The target is non-specific lipid-transfer protein 2 from Arabidopsis thaliana, a small, mostly helical protein.

Target sequence: LMSCGTVNGNLAGCIAYLTRGAPLTQGCCNGVTNLKNMASTTPDRQQACRCLQSAAKAVGPGLNTARAAGLPSACKVNIPYKISASTNCNTVR

The site spans a helical surface and neighbouring loops, and the binder is an antibody Fv.

Starting design: VH: QVQLVQSGAEVKKPGASVKVSCKASGYTDILLTIHWVRQAPGQGLEWIGYIFPYHDVAYYNQKFKNRVTMTRDTSTSTAYMELSRLRSEDTAVYYCARLTVIMETLSVVLDIWGQGTTLTVSS VL: DIQMTQSPSSLSASVGDRVTITCKASQSLLENGNNQLNWYQQKPGKAPKLLIYAASSLASGVPSRFSGSGSGTDFTLTISPVQAEDFATYYCQQDKKAPYTFGAGTKLELK

The predicted pose of the binder on its target:
Amino acid sequence: LMSCGTVNGNLAGCIAYLTRGAPLTQGCCNGVTNLKNMASTTPDRQQACRCLQSAAKAVGPGLNTARAAGLPSACKVNIPYKISASTNCNTVR
Amino acid sequence: QVQLVQSGAEVKKPGASVKVSCKASGYTDILLTIHWVRQAPGQGLEWIGYIFPYHDVAYYNQKFKNRVTMTRDTSTSTAYMELSRLRSEDTAVYYCARLTVIMETLSVVLDIWGQGTTLTVSS
Amino acid sequence: DIQMTQSPSSLSASVGDRVTITCKASQSLLENGNNQLNWYQQKPGKAPKLLIYAASSLASGVPSRFSGSGSGTDFTLTISPVQAEDFATYYCQQDKKAPYTFGAGTKLELK
């Protein structure tokens, strides 16, 4: 299974966008693309979903939840689930 | 195994500043979050805020917002908390702690704590 | 901010006793089916140690004589039977919404 260390590493370029309102960068979107490409099985996608929820909780009140939920779309990456604390990751296909 | 080691005890006069360090050793995640909590003598625990050391993003309890600054040095895996304009009420033990999110419940826990740094503010 | 009220502030017990400590939150700590409530133990001169997360789940290495229960706003930590090493101060903490506030603590003393 994909590790949360790997997921977090690919999100690093996105933190400023998700917290401080910085512009979306290509580095951030490259990370999102890498996550999509690495999550090639249903167990990997479920694990990536759980890692993303954990990261959102760790960031806490500074997280821009609208930007987080819209990040795949903003990067033009098709992710088959919502990046949201309320998503049931067990339902991700 | 992750360990957090804090700098030594400090004695300061009112109006001064103090900077406490918290060095993380062992595995560290790029999203490592270090929380700071203090405990005045005979009192309970009071949350101060947190920092993401690798991203220079910090969030402060509103009570401390204009007196506390949290910074980091990623080359030494060290987080810092600086408290300015010290008052006698700031006398406390200051702890750093690692946040861990328990994935099955999304519980936010402080599972590894530094040993504490005693600050005494007196004339 | 979510206020956490613990009771009692202190209690005395003998080794072998069953003790109960309560914690009440100013608003529900349920989130997505999980109670966002943790319990910590702190011995004098030492940092707090996590005992229980999600109201009732034991942290790694914590003896089964510790148990947590409750839901929503009302939570209980139970120690049965009390051992000599359990004389300490116990704190609840909510992790639903920052600032992650603690209760004022309950000191468990040897009778």
């Amino acid at each position: 299974l994909m590790s949360c260390g790997t997921v977090n590493g690919n999100l690093a370029g996105c933190i400023a966008y998700l917290t401080r309102g910085a512009p979306l960068t290509q580095g951030c979107c490259n990370g999102v693309t890498n996550l999509k490409n690495m999550a090639s099985t249903t167990p990997d996608r479920q694990q990536a979903c759980r890692c993303l929820q954990s990261a959102a909780k760790a960031v806490g009140p500074g997280l821009n939840t609208a930007r987080a939920a819209g990040l795949p779309s903003a990067c033009k990456v098709n992710i088959p689930y919502k990046i949201s604390a309320s998503t049931n990751c067990n339902t991700v296909r | 195994q992750v360990q957090l080691v804090q700098s030594g005890a400090e004695v300061k006069k009112p109006g001064a500043s103090v900077k406490v360090s918290c060095k993380a050793s062992g595995y560290t995640d790029i999203l490592l979050t270090i929380h700071w909590v203090r405990q005045a003598p005979g009192q309970g625990l009071e949350w101060i805020g947190y920092i993401f050391p690798y991203h220079d993003v910090a969030y402060y309890n509103q009570k401390f917002k204009n007196r506390v600054t949290m910074t980091r040095d990623t080359s030494t895996s060290t987080a810092y908390m600086e408290l300015s304009r010290l008052r006698s009420e700031d006398t406390a033990v200051y702890y750093c702690a690692r946040l861990t999110v328990i994935m099955e419940t999304l519980s936010v826990v402080l599972d590894i704590w530094g040993q504490g740094t005693t600050l005494t503010v007196s004339s | 901010d979510i206020q956490m009220t613990q009771s009692p502030s202190s209690l005395s017990a003998s080794v072998g006793d069953r003790v109960t400590i309560t914690c009440k939150a100013s608003q529900s700590l349920l989130e997505n089916g999980n109670n966002q409530l943790n319990w910590y133990q702190q011995k004098p001169g030492k940092a707090p140690k996590l005992l229980i997360y999600a109201a009732s789940s034991l942290a790694s290495g914590v003896p089964s004589r510790f148990s947590g229960s409750g839901s929503g706003t009302d939570f209980t930590l139970t120690i049965s039977p009390v051992q000599a090493e359990d004389f300490a101060t116990y704190y609840c903490q909510q992790d639903k919404k920052a600032p992650y506030t603690f209760g004022a603590g309950t000191k468990l003393e040897l009778k």

Numbering is sequential along each chain. Binder residues carry VH or VL, and unprefixed residues are the target's. At the start, CDR-H1 and CDR-H2 cover the helix from N8 to R20, CDR-H3 lies along R50 to A58, and VL reaches K57, P61, A85 and S86. All structures and effects on binding here are computed, not measured. Each step mutates the parent, the best design so far.

## Step 1: VH 56, VL 98

The VH D56→P + VL A98→G variant is predicted to bind about as tightly as the parent. VH 56 only grazes R20 either way. Without its methyl, VL 98 largely lets go of P61, but VH W47 now meets that ring and may compensate. The parent stays.

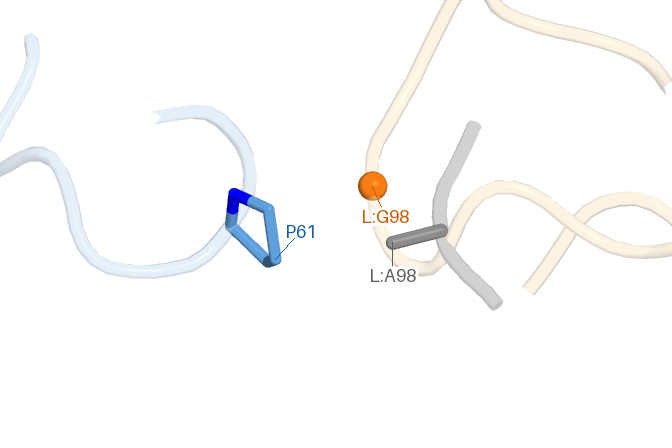
VL A98→G beside P61, with the old side chain gray, the new one orange and the target blue. Here and below, any dashes link polar atoms that lie close in one sampled model; only those that persist from model to model count as bonds in the text.

## Step 2: VH 29, 50

The VH D29→L + VH Y50→S mutant looks like a wash in the model and is dropped. Leucine cannot keep aspartate's hydrogen bond to N8, and serine loses tyrosine's bond to the V59 backbone. New packing of VH F52 on G62 and VH Y54 on N8 may offset this.

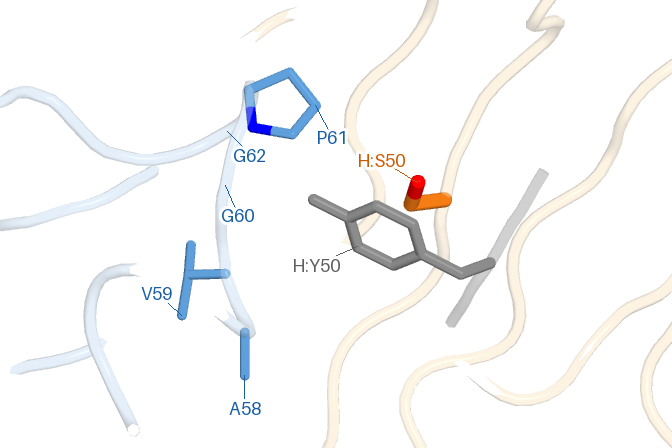
VH Y50→S near V59, P61 and G62.

## Step 3: VL 95, 98

The VL D95→E + VL A98→S mutant is expected to bind far less avidly and is discarded. In the parent, VL D95 has a backbone hydrogen bond to K57 and VL A98 rests on P61. The mutant cannot be placed reliably, so contacts offer no explanation.

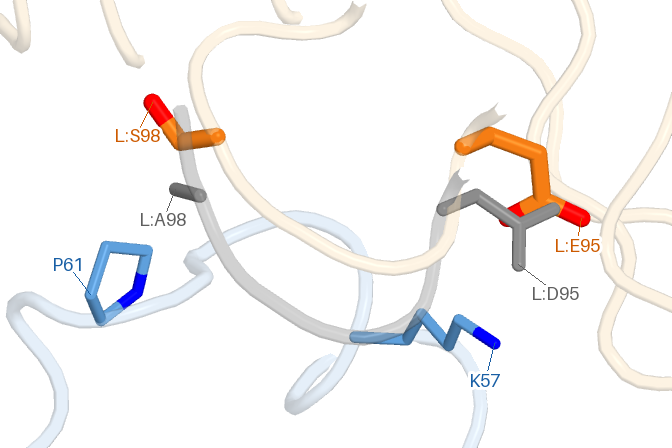
VL D95→E + VL A98→S with K57 and P61.

## Step 4: VH 57, 103

Here VH V57→F + VH M103→E is examined. Predicted binding is diminished. Phenylalanine keeps R20 and adds T19 and G62, while glutamate trades methionine's packing on C4 and R50 for a hydrogen bond to Q47. Losing that nonpolar cover may be the cost. Neither mutation is kept.

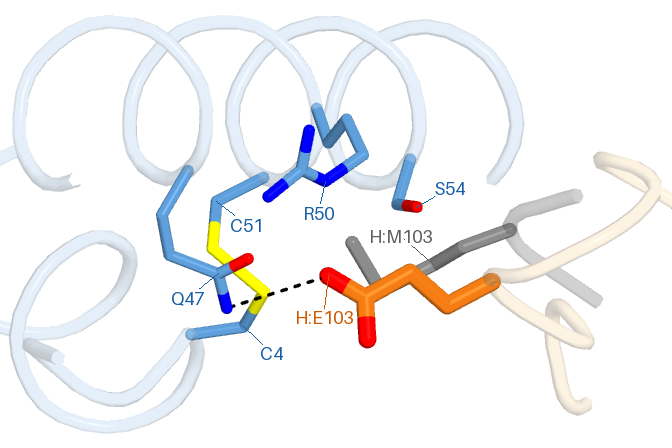
VH M103→E near C4, Q47 and R50.

## Step 5: VH 55, 108

Carrying VH H55→F + VH V108→R, the Fv is predicted to be a stronger binder. Phenylalanine loses histidine's backbone hydrogen bond to R20 but stays on A12 and I15, a nonpolar patch suited to its ring. Arginine keeps valine's packing on K57 and bonds to its backbone, despite their like charges. VH L106 also gains a backbone bond to K57. Either mutation could be responsible, and both enter the parent.

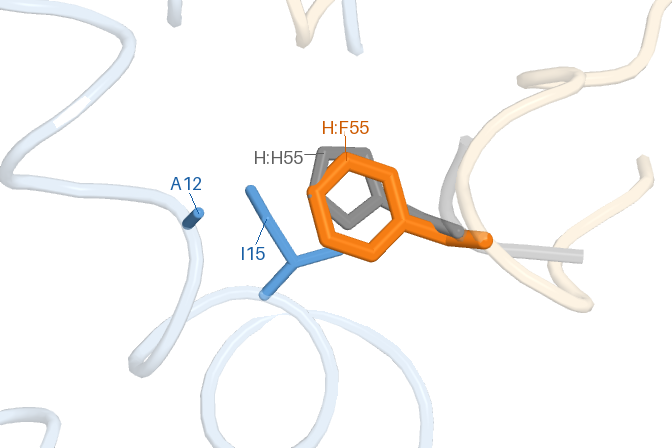
VH H55→F against A12 and I15.

## Step 6: VH 56, 57, 103, VL 98

The VH D56→P + VH V57→I + VH M103→P + VL A98→G variant is computed to bind less tightly. VH 56 loses the backbone bond it makes to R20 in this parent, and VH 57 keeps only T19. VH 103 leaves R50, and VL 98 leaves P61. These scattered losses plausibly add up, and the parent stands.

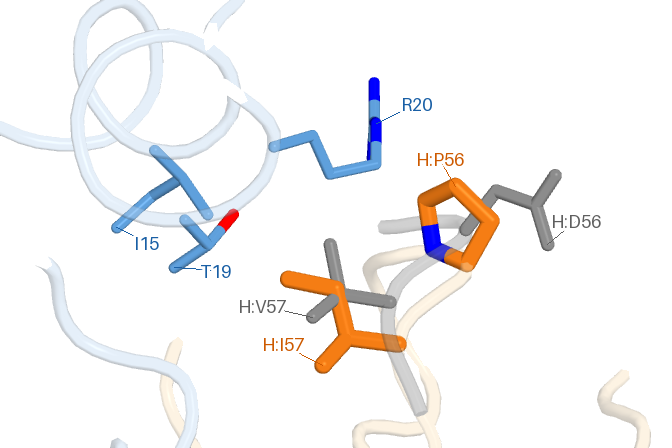
VH V57→I + VH D56→P near I15, T19 and R20.

## Step 7: VH 57, 108, VL 96

The VH V57→I + VH R108→K + VL K96→Y mutant looks like a large setback in the model and is dropped. The parent has VH V57 on T19 and R20, VH R108 on K57, and VL K96 without a steady partner. Lysine preserves charge but lacks arginine's branched hydrogen-bonding tip. The new pose is too uncertain to show whether that matters.

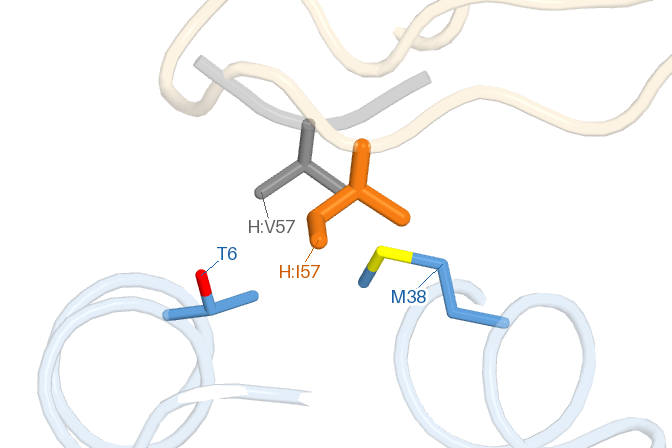
VH V57→I near T6 and M38, with the old binder laid onto the new pose.

## Step 8: VH 57, 108

The VH V57→I + VH R108→E mutant should, by prediction, bind far less avidly. Glutamate might seem a natural partner for K57, yet with arginine and valine replaced, no dependable pose emerges. Opposite charge is apparently not enough, though the cause is unresolved. The parent stays.

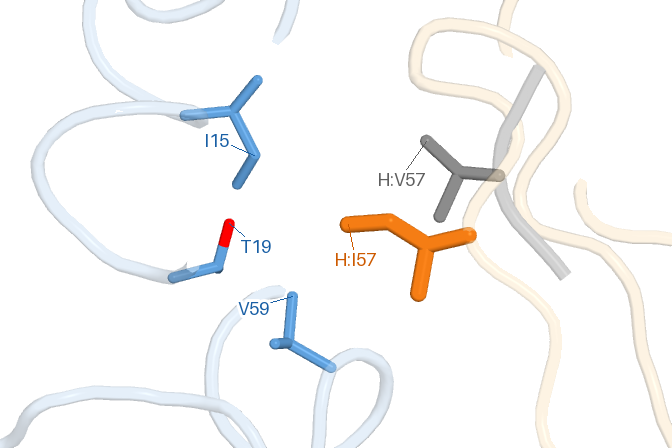
VH V57→I near I15, T19 and V59, with the old binder overlaid on the new pose.

## Step 9: VH 53, 56, 100, VL 98

Here VH P53→L + VH D56→P + VH T100→L + VL A98→G is examined. Modelled binding is enhanced, and all four carry forward. Neither leucine steadily touches the target, VH 56 loses its bond to R20, and VL 98 loosens from P61. Elsewhere, VH F52 gains I15 and VH Y59 gains G62. The proline and glycine were neutral together in step 1, so the leucines may help indirectly by reshaping their loops.

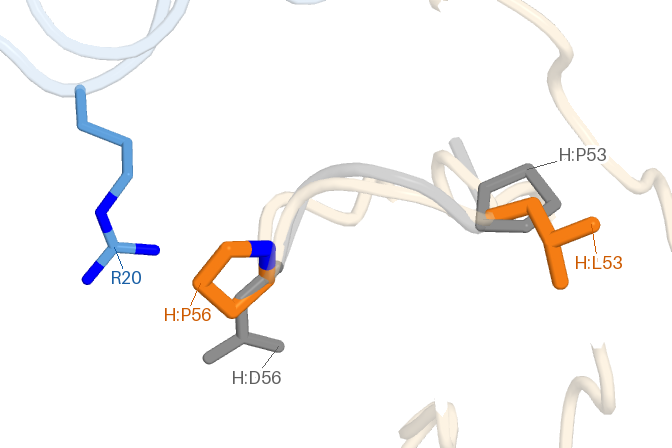
VH D56→P + VH P53→L with R20.

## Step 10: VH 55, 101, 103

Carrying VH F55→L + VH V101→N + VH M103→V, the Fv is predicted to be a much weaker binder and is set aside. Leucine holds I15 but loses A12. Asparagine hydrogen-bonds to S54 while giving up K57 and A58, and the short valine misses C4 and R50. The polar bonds seem a poor exchange for so much packing.

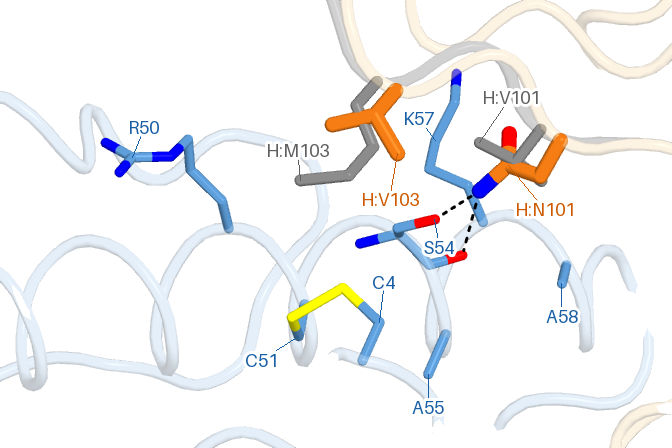
VH V101→N + VH M103→V with C4, R50, S54, K57 and A58.

## Step 11: VH 57, VL 34, 96, 98

The VH V57→I + VL N34→Y + VL K96→Y + VL G98→A variant is predicted to bind about as tightly as the parent, which stays. Isoleucine swaps T19 for I15, and alanine recovers P61, while VH Y59 loses G62. Both tyrosines, like the residues they replace, find no lasting contact.

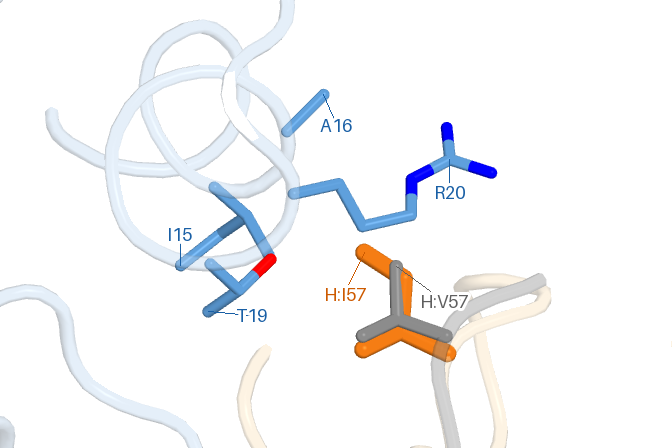
VH V57→I among I15, T19 and R20.

## Step 12: VH 56, 57, 106, 108

The VH P56→D + VH V57→I + VH L106→G + VH R108→V mutant looks like a step backward in the model and is dropped. Aspartate restores the backbone bond to R20, and isoleucine covers I15, A16 and R20. Glycine makes a backbone bond to K57 but forfeits leucine's packing on Q53, K57 and A85. Valine loses arginine's hydrogen bond, and VL N32 leaves A85 and S86. The losses on this side probably outweigh the gains.

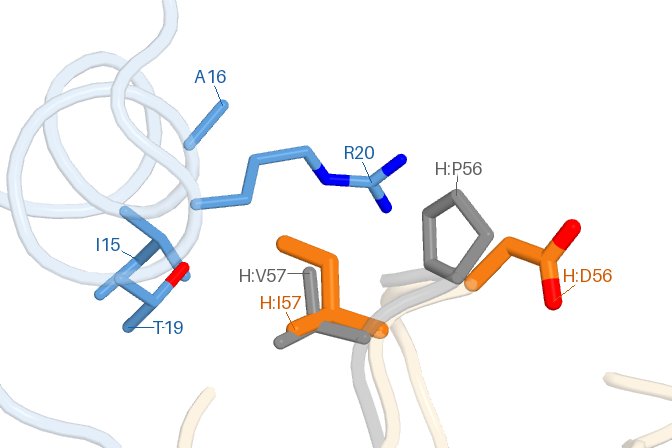
VH V57→I + VH P56→D near I15, A16 and R20.

## Step 13: VH 54, 108, VL 98

The VH Y54→N + VH R108→V + VL G98→A mutant is expected to bind much as the parent does and is not kept. VH 54 has no steady contact either way, and alanine regains P61. Valine lies against K57 without arginine's hydrogen bond, suggesting that this bond is dispensable here.

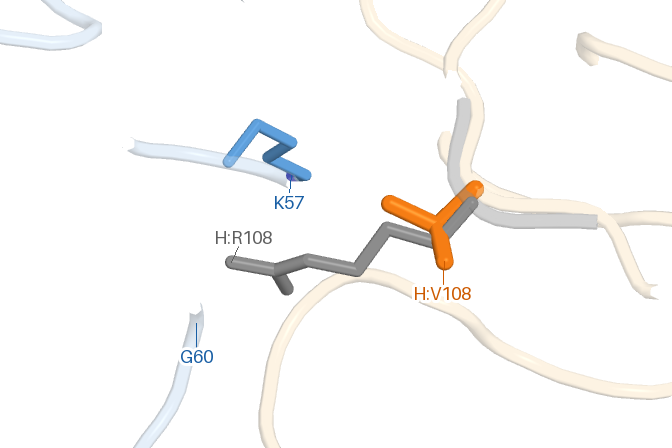
VH R108→V beside K57 and G60.

## Step 14: VH 57, VL 31

Here VH V57→Q + VL E31→Y is examined. Predicted binding is essentially unaffected, and the parent stays. Glutamine retains R20 but not T19. Tyrosine replaces the salt bridge to K57 with packing on K57 and A85. New hydrogen bonds to K57 from VL Q36 and the VH L106 backbone may make up the difference.

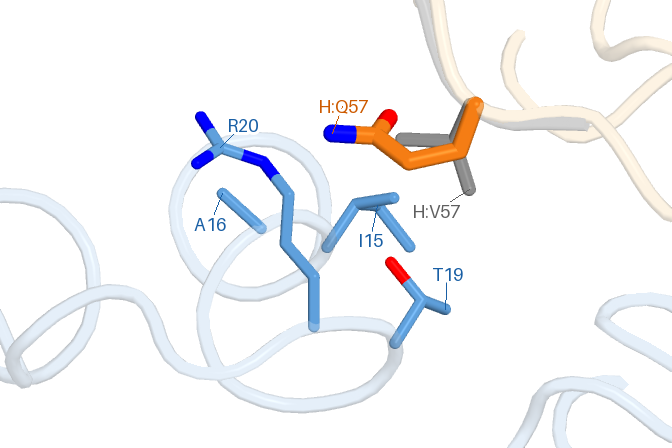
VH V57→Q near T19 and R20.

## Step 15: VH 108, VL 32

Carrying VH R108→S + VL N32→L, the Fv is modelled as about level with the parent and is not kept. Serine still touches K57 and leucine S86, but the bonds to the K57 and A85 backbones go. VL D95 gains a salt bridge to K57 and VL Q36 a hydrogen bond, so this lysine appears able to change partners.

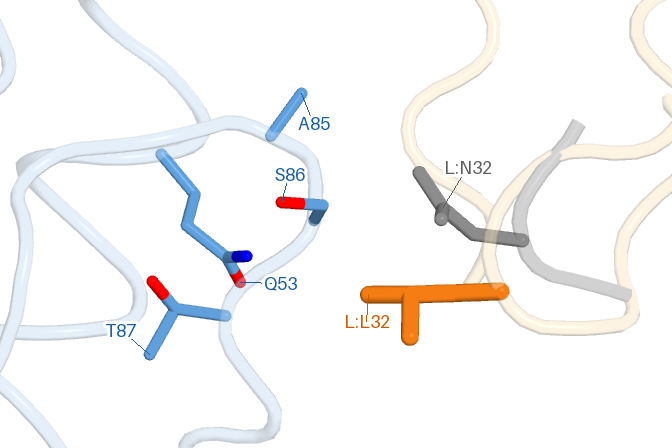
VL N32→L beside A85 and S86.

## Step 16: VH 31, 106

The VH L31→Q + VH L106→W variant is computed to bind far less tightly and is discarded. In the parent, VH L31 sits among N8, I15 and A55, and VH L106 among Q53, K57 and A85. Polarity at the first or bulk at the second could be disruptive, but there is no trustworthy pose to check.

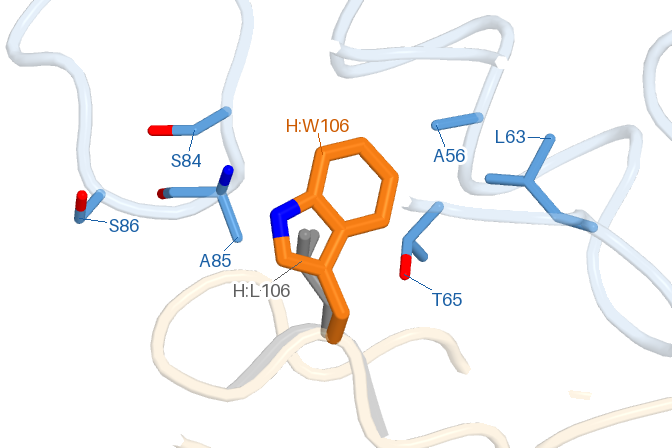
VH L106→W near A56, L63 and A85, with the old binder superposed on the new pose.

## Step 17: VH 56, 103, 106, 108

The VH P56→D + VH M103→I + VH L106→G + VH R108→V mutant looks like a loss in the model, so the parent stands. Aspartate regains its backbone bond to R20, isoleucine keeps R50 without C4, and valine drops the bond to K57. Glycine again trades leucine's packing for a backbone bond. As in step 12, that missing side chain is a plausible cause, though not an isolated one.

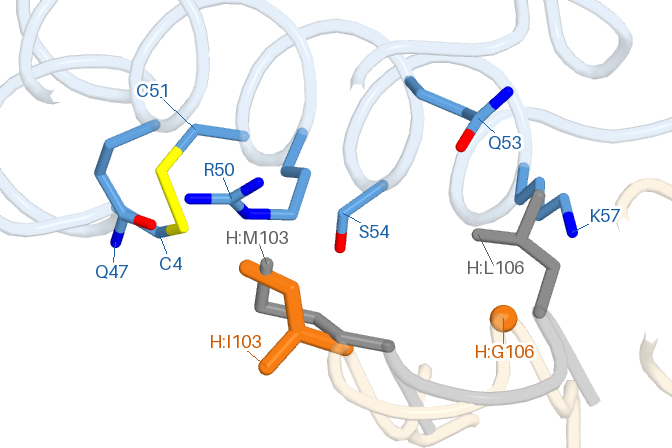
VH M103→I + VH L106→G with C4, R50, Q53 and K57.

## Step 18: VH 57, VL 30, 36, 98

The VH V57→I + VL L30→S + VL Q36→R + VL G98→A mutant is expected to bind about as the parent does and is not adopted. Isoleucine shifts from T19 to I15, alanine returns to P61, and VL 30 stays off the target. Arginine puts positive charge near K57, which glutamine only brushed, perhaps cancelling any packing gain.

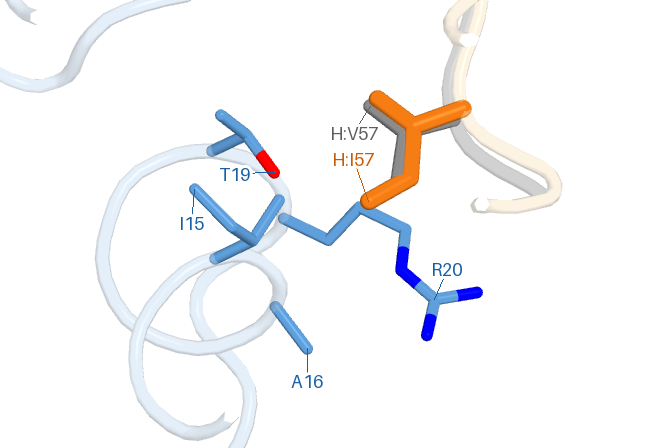
VH V57→I with I15, T19 and R20.

## Step 19: VH 32, 57, 110

Here VH L32→G + VH V57→I + VH L110→F is examined. Predicted binding is enhanced, and all three are kept. Isoleucine spans I15, A16 and R20, while VH F52 takes over T19 and VH Y50 settles against V59. VH 32 and VH 110 lack steady contacts before and after. Since isoleucine brought no gain in earlier combinations, they may contribute by adjusting the loops.

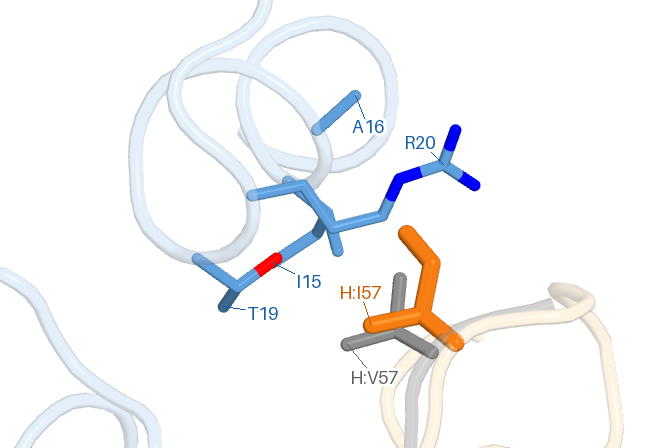
VH V57→I against I15, A16, T19 and R20.

## Final design

The best design combines steps 5, 9 and 19. It is predicted to bind far better than the start, with a confidently modelled interface.

Final sequence: VH: QVQLVQSGAEVKKPGASVKVSCKASGYTDILGTIHWVRQAPGQGLEWIGYIFLYFPIAYYNQKFKNRVTMTRDTSTSTAYMELSRLRSEDTAVYYCARLLVIMETLSRVFDIWGQGTTLTVSS VL: DIQMTQSPSSLSASVGDRVTITCKASQSLLENGNNQLNWYQQKPGKAPKLLIYAASSLASGVPSRFSGSGSGTDFTLTISPVQAEDFATYYCQQDKKGPYTFGAGTKLELK

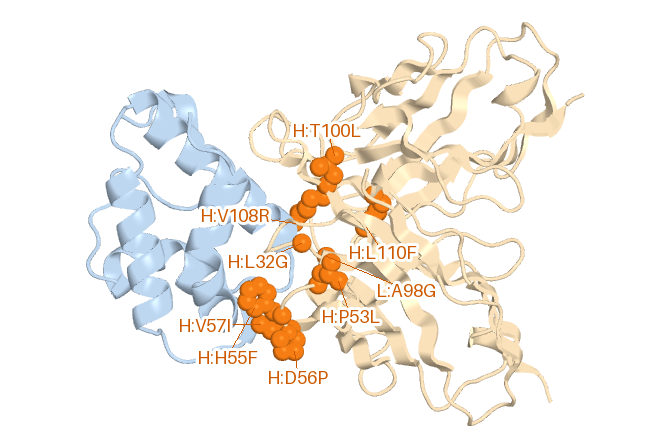
The final complex, with the target pale blue, the binder pale orange and side chains changed from the start as orange spheres.

## What the target wants

The predictions favor nonpolar cover along the helices. VH I30, VH L31, VH F52, VH F55 and VH I57 cover N8 to R20, while aliphatic VH L99, VH V101, VH M103 and VH L106 cover C4 and R50 to A58. Aromatic VH Y50, VH Y59 and VL Y100 meet V59 to G62. Polar VH D29 and VL N32 add hydrogen bonds that seem replaceable. K57 is held by VL E31 and VH R108 but accepts other partners. Mutations away from the interface accompany two of the gains, so loop shape may matter too.

The predictions disfavor combinations that replace the long methionine at VH 103, put glycine or tryptophan at VH 106, or make VH 31 or VH 101 polar. Those with lysine or glutamate at VH 108 also fare poorly, as does VL D95→E + VL A98→S. Because every step combines mutations, each preference is an inference, the most consistent being to preserve the hydrophobic packing of CDR-H3.